Shaping an antibody interface against a fibronectin type-III domain

How does an antibody grip a surface where oily and charged side chains lie side by side? This site, on a fibronectin type-III domain-containing protein from Burkholderiales, spreads tyrosines, leucines and a proline across strands and loops, among acids and exposed backbone groups. Covering the nonpolar parts releases water, but any polar group buried alongside them needs a new partner.

Target sequence: MTAFTRSFLLRSVAALIISGSLAACGGGGDVTVVASPAVAPLTLALTRVGPEAVQVDWSDDSYVASFQVVRDGYPLATVTTTSLVDASVLVNETYCYQVQGYDAAGQLVAATSSGCITIIP

Starting antibody variable domains: VH: QVQLQESGAGLVKPSETLSLTCGVAGGSMRGYLWSWIRQPPGKGLEWIGEILVGLGANYNPSLKSRVTISVDTSKSQFSLKLSSVTAADTAVYYCARASRGKYPYSGFDYWGQGTLVTVSS VL: DIQMTQSPSILSASVGDRVTITCRASQSINNRLAWYQQKPGKAPTLVIYDATTLQSGVPSRFSGTESGTEFTLTISSLQPDDFATYYCQQQNSLPLTFGQGTKLEIK

Backbone model:
């Protein structure tokens, strides 16, 4: 009996709800802490690679099946790589990027912070 | 001044691939989203998908497994392929341009005149 | 998917009337709504974008409003050229979706 076992750590965060009045030192109240679902942080790098082109690079994550590259709220592309050249930028504009990583079930499991670049002539 | 014109076969047999090309005149393709939209006879409009030059396309999930949109900037053209067609794919097909610049874009400001594609055995 | 529901489906009116067409989104779309006019056998043409902004070349008798998830297109004094089918469209989220249309016809 042969079995290939891959150790997958489930990303689970118990939801804790923060509610009610918070009173330091002098008050009582119910405090329920809400934790967001676990989203692993990714790194983001933006590099000007041509007059009207930006290279977007990000770190990988073993739970991610595909990445969505988002520019100013628009889903530019869905890829399985960790790099994308955006040749659609215009001079004198500022563009802000975030990369979102989804698992095979379509759940968001990783993301970069938003990073911005201004296209100077 | 931008003008769009659809071309391709107006009759396609069931199970075959619908193939259309949109010619773009009077303006640059860079910086814009280029879309395909269809309208079955006597019915409303359905967005098929879009492409940004130098990047991948985004597709309507209802069609995603059957649709490919591509762009050829050297010919100022973008194209639609829809595989495995049935009578339900009979429609007028439009190419359209979304406004340029930063997202969110501001509607489809230029449309081709539309071309009827009939799927019939 | 965001559903766009237009009302009425058919609107009968006379030249000179003020008419209003309504579009409701199934969830928040901010101001990401466009209105199109389509005449029989022709492509749609953009009338209003970003809920309230008139497209260049569109007569000033057209206007748009937004309130929450409800959007309106108003024609202040209907002209013969305005009889057509009107569609709203949300541009907030993919897939982009259209309302089912409102046919504006002569009374």
């Amino acid at each position: 009996m042969t079995a290939f076992t891959r150790s997958f750590l489930l990303r689970s965060v118990a939801a804790l709800i923060i509610s009610g009045s918070l009173a330091a030192c002098g008050g009582g109240g119910d405090v329920t802490v809400v934790a967001s679902p676990a989203v692993a942080p990714l790194t983001l790098a933006l590099t000007r690679v041509g007059p009207e082109a930006v290279q977007v690079d990000w770190s990988d994550d073993s739970y991610v099946a595909s990445f969505q590259v988002v520019r100013d709220g628009y889903p530019l592309a869905t890829v399985t790589t960790t790099s994308l050249v955006d040749a659609s930028v215009l001079v004198n504009e500022t563009y802000c990027y975030q990369v979102q990583g989804y698992d095979a079930a379509g759940q968001l499991v990783a993301a970069t912070s938003s990073g911005c670049i201004t296209i100077i002539p | 001044q931008v003008q769009l014109q659809e071309s391709g076969a107006g009759l396609v047999k069931p199970s075959e691939t619908l193939s259309l090309t949109c010619g773009v005149a009077g303006g640059s393709m860079r910086g814009y989203l280029w879309s395909w939209i269809r309208q079955p006879p006597g019915k409303g409009l359905e967005w098929i998908g879009e492409i940004l030059v130098g990047l991948g396309a985004n597709y309507n999930p209802s069609l995603k497994s059957r649709v490919t949109i591509s762009v050829d900037t050297s010919k100022s053209q973008f194209s639609l392929k829809l595989s495995s067609v049935t009578a339900a794919d009979t429609a007028v097909y439009y190419c359209a341009r979304a406004s340029r610049g930063k997202y969110p874009y501001s509607g489809f400001d230029y449309w081709g005149q539309g071309t009827l594609v009939t799927v019939s055995s | 998917d965001i559903q766009m529901t237009q009302s009425p489906s058919i609107l009968s009116a006379s030249v000179g009337d003020r008419v209003t067409i309504t579009c409701r989104a199934s969830q928040s779309i901010n101001n990401r709504l466009a209105w199109y006019q389509q005449k029989p056998g022709k492509a749609p043409t953009l009338v209003i974008y970003d809920a309230t902004t008139l497209q260049s070349g569109v007569p000033s008798r057209f206007s748009g409003t937004e309130s929450g998830t409800e959007f309106t297109l108003t024609i202040s004094s209907l002209q013969p050229d305005d009889f057509a089918t009107y569609y709203c469209q949300q541009q907030n989220s993919l897939p982009l979706t259209f309302g089912q249309g409102t046919k504006l016809e002569i009374k």

Every structure and outcome here comes from computation, and nothing has been measured. Residues are numbered sequentially along each chain, and antibody residues are marked heavy or light. Each step mutates the baseline, the best design so far, within its binding loops, or CDRs.

Step 1. The mutation is L to Y at heavy position 52, in CDR-H2, where the leucine rests against target S88. It is predicted to be tolerated, and the baseline stays. The tyrosine hydrogen-bonds to target R71 and touches Y74, L76 and S88, while CDR-H3 gains polar contacts. The cost of burying polar groups may offset these additions.

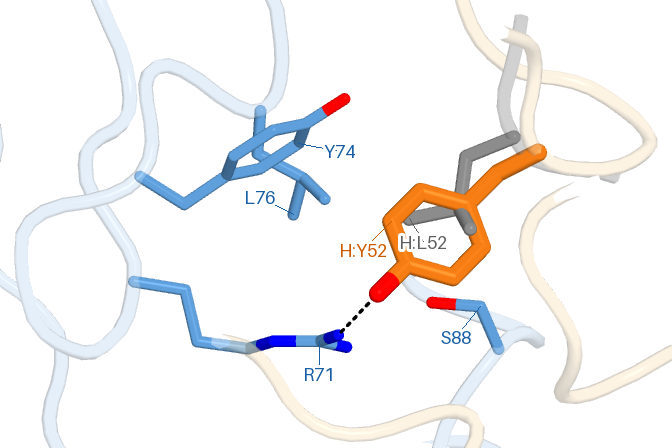
L to Y at heavy position 52, with the old side chain gray, the new one orange, and target R71, Y74, L76 and S88 blue. Each close-up shows one of several predicted models, with close polar atoms joined by dashes; the discussion ignores those that don't recur across predictions.

Step 2. The heavy chain takes G to T at position 31, E to I at position 50 and K to E at position 102. The glycine grazes target S88, the glutamate hydrogen-bonds to target Y74, and the lysine brushes target E93. Predicted affinity is essentially unchanged, so none is kept. Heavy T31 meets target L90, while the other new residues find no stable partner. The antibody shifts, and new light-chain contacts with target Q68, G73 and Y74 may compensate for the lost hydrogen bond.

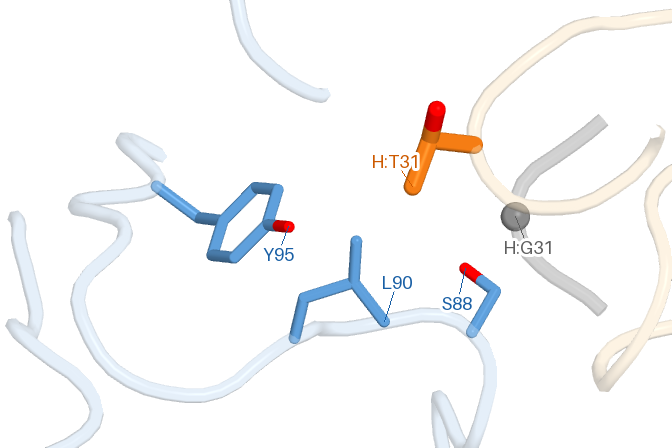
G to T at heavy position 31, with target S88, L90 and Y95.

Step 3. G to D at heavy position 31 accompanies K to D at heavy position 102, replacing residues that only skim target S88 and E93. The calculation strongly disfavors the pair and yields no reliable bound arrangement. Added negative charge near an acidic surface could contribute, although glutamate at heavy position 102 is tolerated in the step 2 combination.

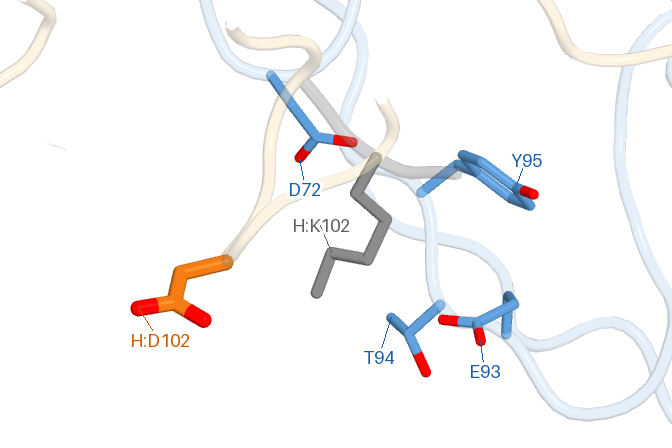
K to D at heavy position 102, overlaid on the baseline pose, with target D72, E93, T94 and Y95.

Step 4. R to K at heavy position 30 comes with L to E at light position 94. The CDR-H1 arginine forms a salt bridge with target E52 and hydrogen-bonds to the backbone of A87 and V89; the CDR-L3 leucine lies against target P75. Predicted affinity holds level, and the baseline stands. Lysine preserves the salt bridge, while the glutamate only grazes target Y74. New packing of heavy P104 against that tyrosine may help balance the exchange.

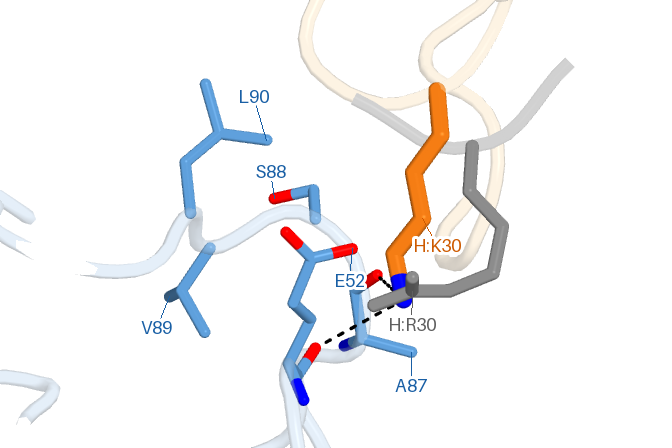
R to K at heavy position 30, with target E52, A87, S88 and V89.

Step 5. The mutations are M to I at heavy position 29, in CDR-H1, and Q to Y at light position 91, in CDR-L3. Neither original residue touches the target consistently. Predicted affinity increases, and both join the baseline. The replacements also lack stable target contacts, so the contacts do not explain the gain. Either might help support its loop.

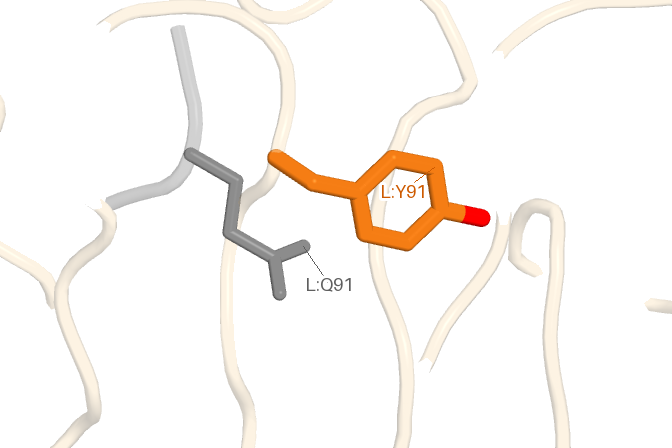
Q to Y at light position 91, with no target residue near enough to draw.

Step 6. N to P at heavy position 58 is paired with L to R at light position 96. The CDR-H2 asparagine hydrogen-bonds to the backbone of target P75, while the leucine has no regular target partner. The pair is predicted to be damaging and is dropped. Proline only brushes target Y74, the arginine engages nothing steadily, and heavy R100 loses its packing against target S88. Proline cannot donate a hydrogen bond, a plausible cost, though the arginine may also contribute.

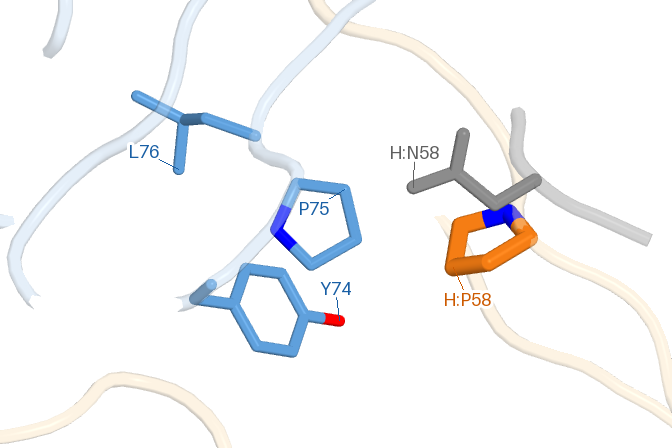
N to P at heavy position 58, with target Y74, P75 and L76.

Step 7. The heavy chain receives L to R at position 55 and R to K at position 100. The leucine covers target L76, A77 and L84; the arginine now forms a salt bridge with target E52 and touches S88 and L90. Predicted affinity decreases sharply, and the antibody cannot be placed with confidence. A charge on the nonpolar patch is a likely problem, but its effect cannot be separated from that of the shorter lysine.

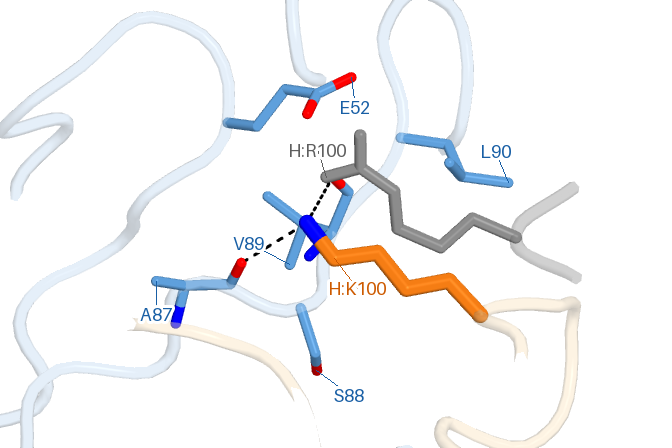
R to K at heavy position 100, with target E52, S88 and L90.

Step 8. Within CDR-H2, L to Y at heavy position 52 is combined with L to I at heavy position 55. The first leucine touches target S88, and the second L76, A77 and L84. This combination is disfavored by the calculation. Both new residues meet target L76, and the isoleucine also reaches D86, but heavy N58 loses its bond to the target backbone and heavy R100 its packing. Since the tyrosine alone is tolerated on an earlier baseline, the isoleucine or the pairing may be unsettling the loop.

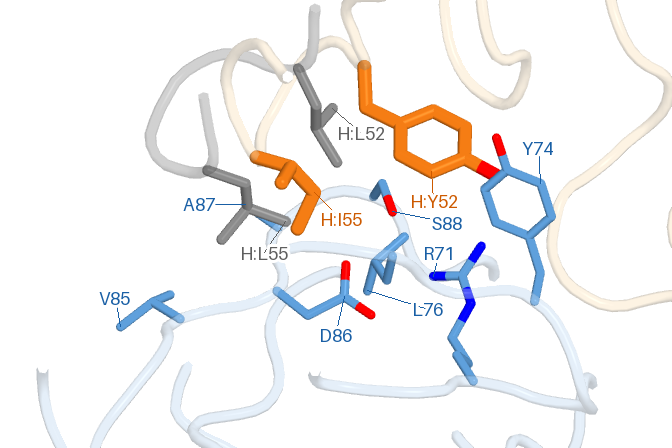
L to Y at heavy position 52 and L to I at heavy position 55, with target L76, D86 and S88.

Step 9. E to I at heavy position 50 now comes with K to T at heavy position 102. The glutamate hydrogen-bonds to target Y74, and the lysine skims target E93, T94 and Y95. The pair is predicted to be severely damaging, and no dependable pose emerges. Losing the Y74 bond may matter more here than in step 2, where the same isoleucine comes with additional contacts elsewhere.

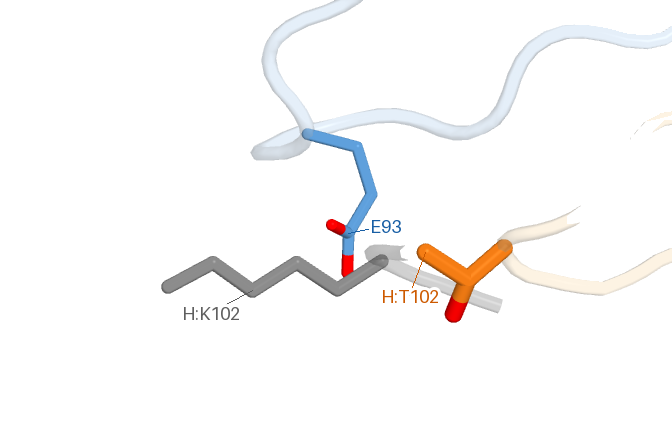
K to T at heavy position 102, with target E93.

Step 10. P to N at heavy position 104 changes a CDR-H3 residue with no lasting target contact. The calculation favors it, and it enters the baseline. The asparagine makes no lasting contact either, but the pose moves: heavy R30 takes over the target E52 salt bridge from heavy R100 and bonds to the backbone of target A87 and V89, while heavy N58 releases target P75. Removing proline's backbone restraint may let the loop settle differently.

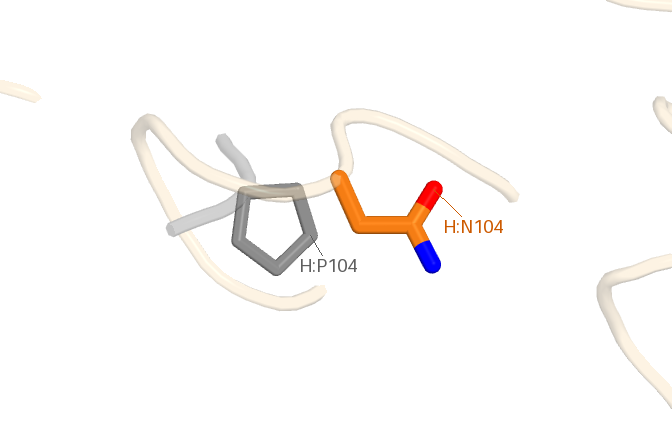
P to N at heavy position 104, with no target residue within drawing range.

Step 11. The heavy mutations are L to P at position 33, L to V at position 55 and G to L at position 101. Heavy L33 sits against target Y74, heavy L55 covers target L76 and L84, and the glycine has no steady partner. Together they are predicted to be advantageous, and all are carried forward. Proline keeps the Y74 contact, valine meets target L76 and D86, and the new leucine stays unengaged. Heavy R30 loses its polar contacts, while heavy Y103 gains target Y95 and light L94 gains target Q68 and A77. The benefit may lie in this redistribution, with no single mutation earning the credit.

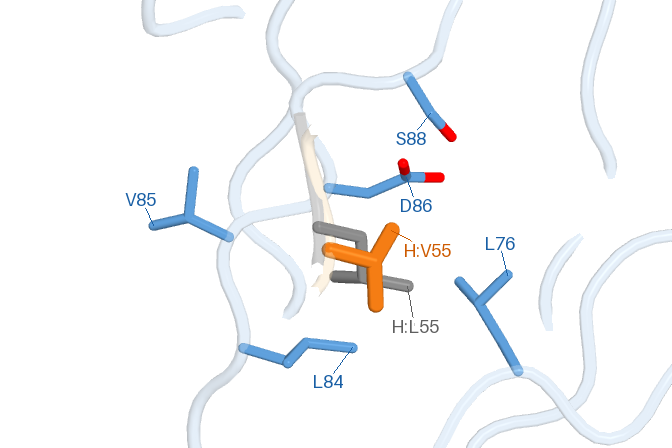
L to V at heavy position 55, with target L76, L84 and D86.

Step 12. V to L at heavy position 53 enlarges a CDR-H2 residue at the fringe of target A87 and S88. Predicted affinity barely moves, so valine stays. Leucine merely grazes target S88, suggesting that the extra carbon finds little to cover.

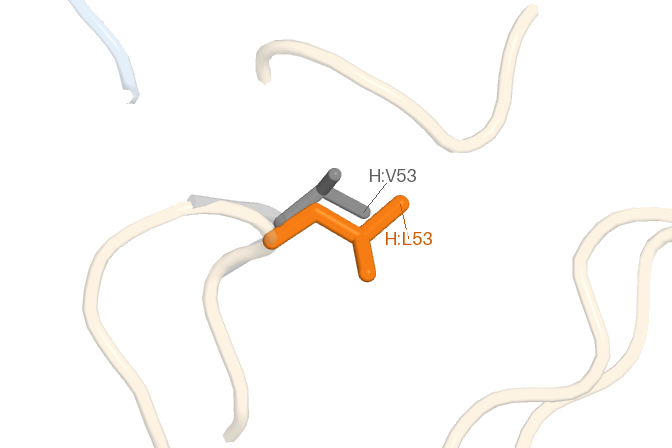
V to L at heavy position 53, with no target residue close enough to show.

Step 13. L to A at light position 94 shortens a residue that touches target P75 and A77 and hydrogen-bonds through its backbone to target Q68. Predicted affinity increases, giving a new baseline. Alanine retains the Q68 and P75 contacts. Heavy E50 and L52 gain packing against target Y74 and L76, respectively, and heavy N58 moves its hydrogen bond from the backbone of target L76 to that of P75. The smaller side chain probably lets the neighboring heavy chain fit more closely.

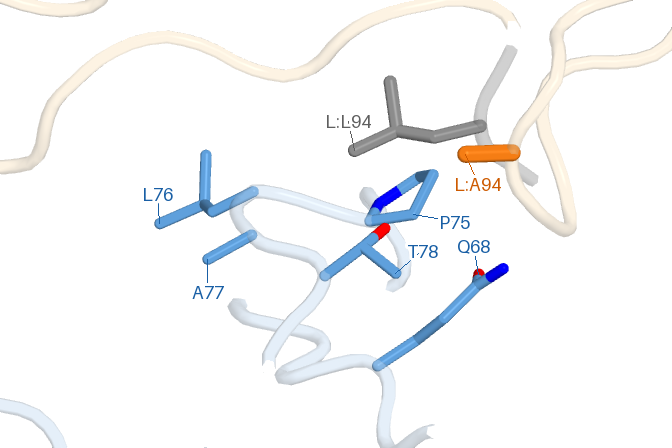
L to A at light position 94, with target Q68, P75 and A77.

Step 14. K to R at heavy position 102 is tried with N to S at light position 92. The lysine has no persistent contact in this baseline, and the asparagine skims target P75. The pair is favored by the calculation and retained. Arginine lies against target E93 and forms a salt bridge with it, while serine only brushes target G73 and P75. Arginine's broad, charged tip offers a plausible explanation, although neither mutation is tested alone.

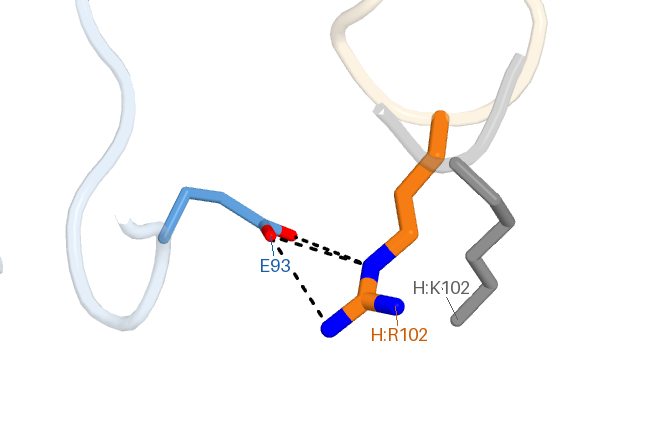
K to R at heavy position 102, with the previous antibody overlaid on the new pose beside target E93.

Step 15. A to I at light position 94 replaces the alanine that touches target P75 and bonds through its backbone to target Q68. Predicted affinity decreases, and alanine stays. Isoleucine keeps those contacts and adds target A77, but heavy N58 loses its own A77 contact and rearranges its hydrogen bonds, giving up target P75. Together with step 13, this suggests that bulk here competes with heavy N58 for space.

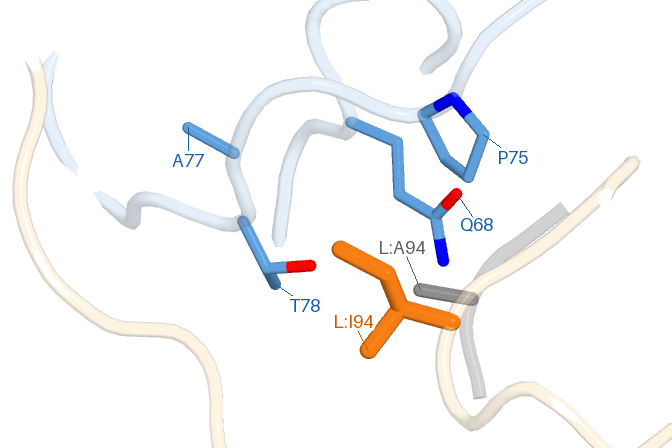
A to I at light position 94, with target Q68, P75, A77 and T78.

Step 16. The mutation is Y to K at light position 91, whose ring by now rests against target Y74. It is predicted to be damaging, and the baseline stands. Lysine only skims target G73 and P75. Heavy R100 gains salt bridges to target D72 and E93, but heavy R102 and Y103 lose their contacts with those acids. The new bridges apparently do not repay these losses and the missing aromatic packing.

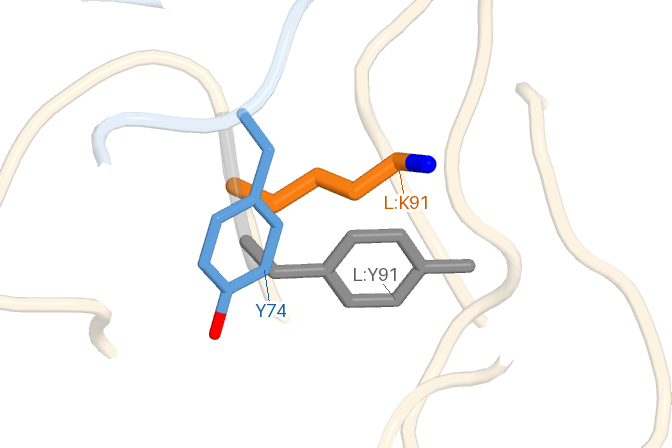
Y to K at light position 91, with target Y74.

The best design is the baseline set in step 14, with predicted affinity far above that of the starting antibody and a confidently modelled interface. It carries heavy I29, P33, V55, L101, R102 and N104, and light Y91, S92 and A94.

Final sequence: VH: QVQLQESGAGLVKPSETLSLTCGVAGGSIRGYPWSWIRQPPGKGLEWIGEILVGVGANYNPSLKSRVTISVDTSKSQFSLKLSSVTAADTAVYYCARASRLRYNYSGFDYWGQGTLVTVSS VL: DIQMTQSPSILSASVGDRVTITCRASQSINNRLAWYQQKPGKAPTLVIYDATTLQSGVPSRFSGTESGTEFTLTISSLQPDDFATYYCQQYSSAPLTFGQGTKLEIK

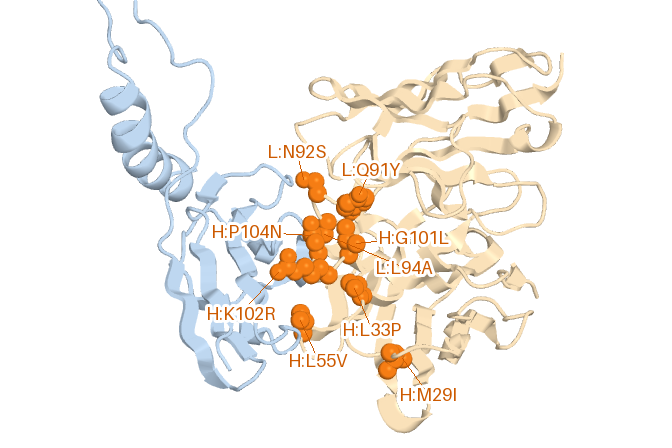
The final complex, with the target pale blue, the antibody pale orange and the mutated side chains as orange spheres.

The predictions favor a binder that surrounds target Y74 with rings, here heavy P33, heavy Y105 and light Y91, and offers it a hydrogen bond from heavy E50. Target L76 suits modest nonpolar side chains such as heavy L52 and V55. Along target P75 to T78, the favored arrangement is a hydrogen-bonding asparagine at heavy position 58 beside a small residue at light position 94, whose backbone joins light S93 in holding target Q68. At the acidic edge, heavy R102 supplies a positive charge for target E93, while aromatic heavy Y103 covers target D72 and Y95.

In this pose, the predictions disfavor bulky aliphatic residues at light position 94 and lysine at light position 91, and they prefer asparagine to proline at heavy position 104. With less certainty, because the mutations come in combinations, they also argue against arginine at heavy position 55, proline at heavy position 58, aspartates at heavy positions 31 and 102, and heavy I50 paired with T102. Overall, they favor side chains that complement the target while leaving room for their neighbors to do the same.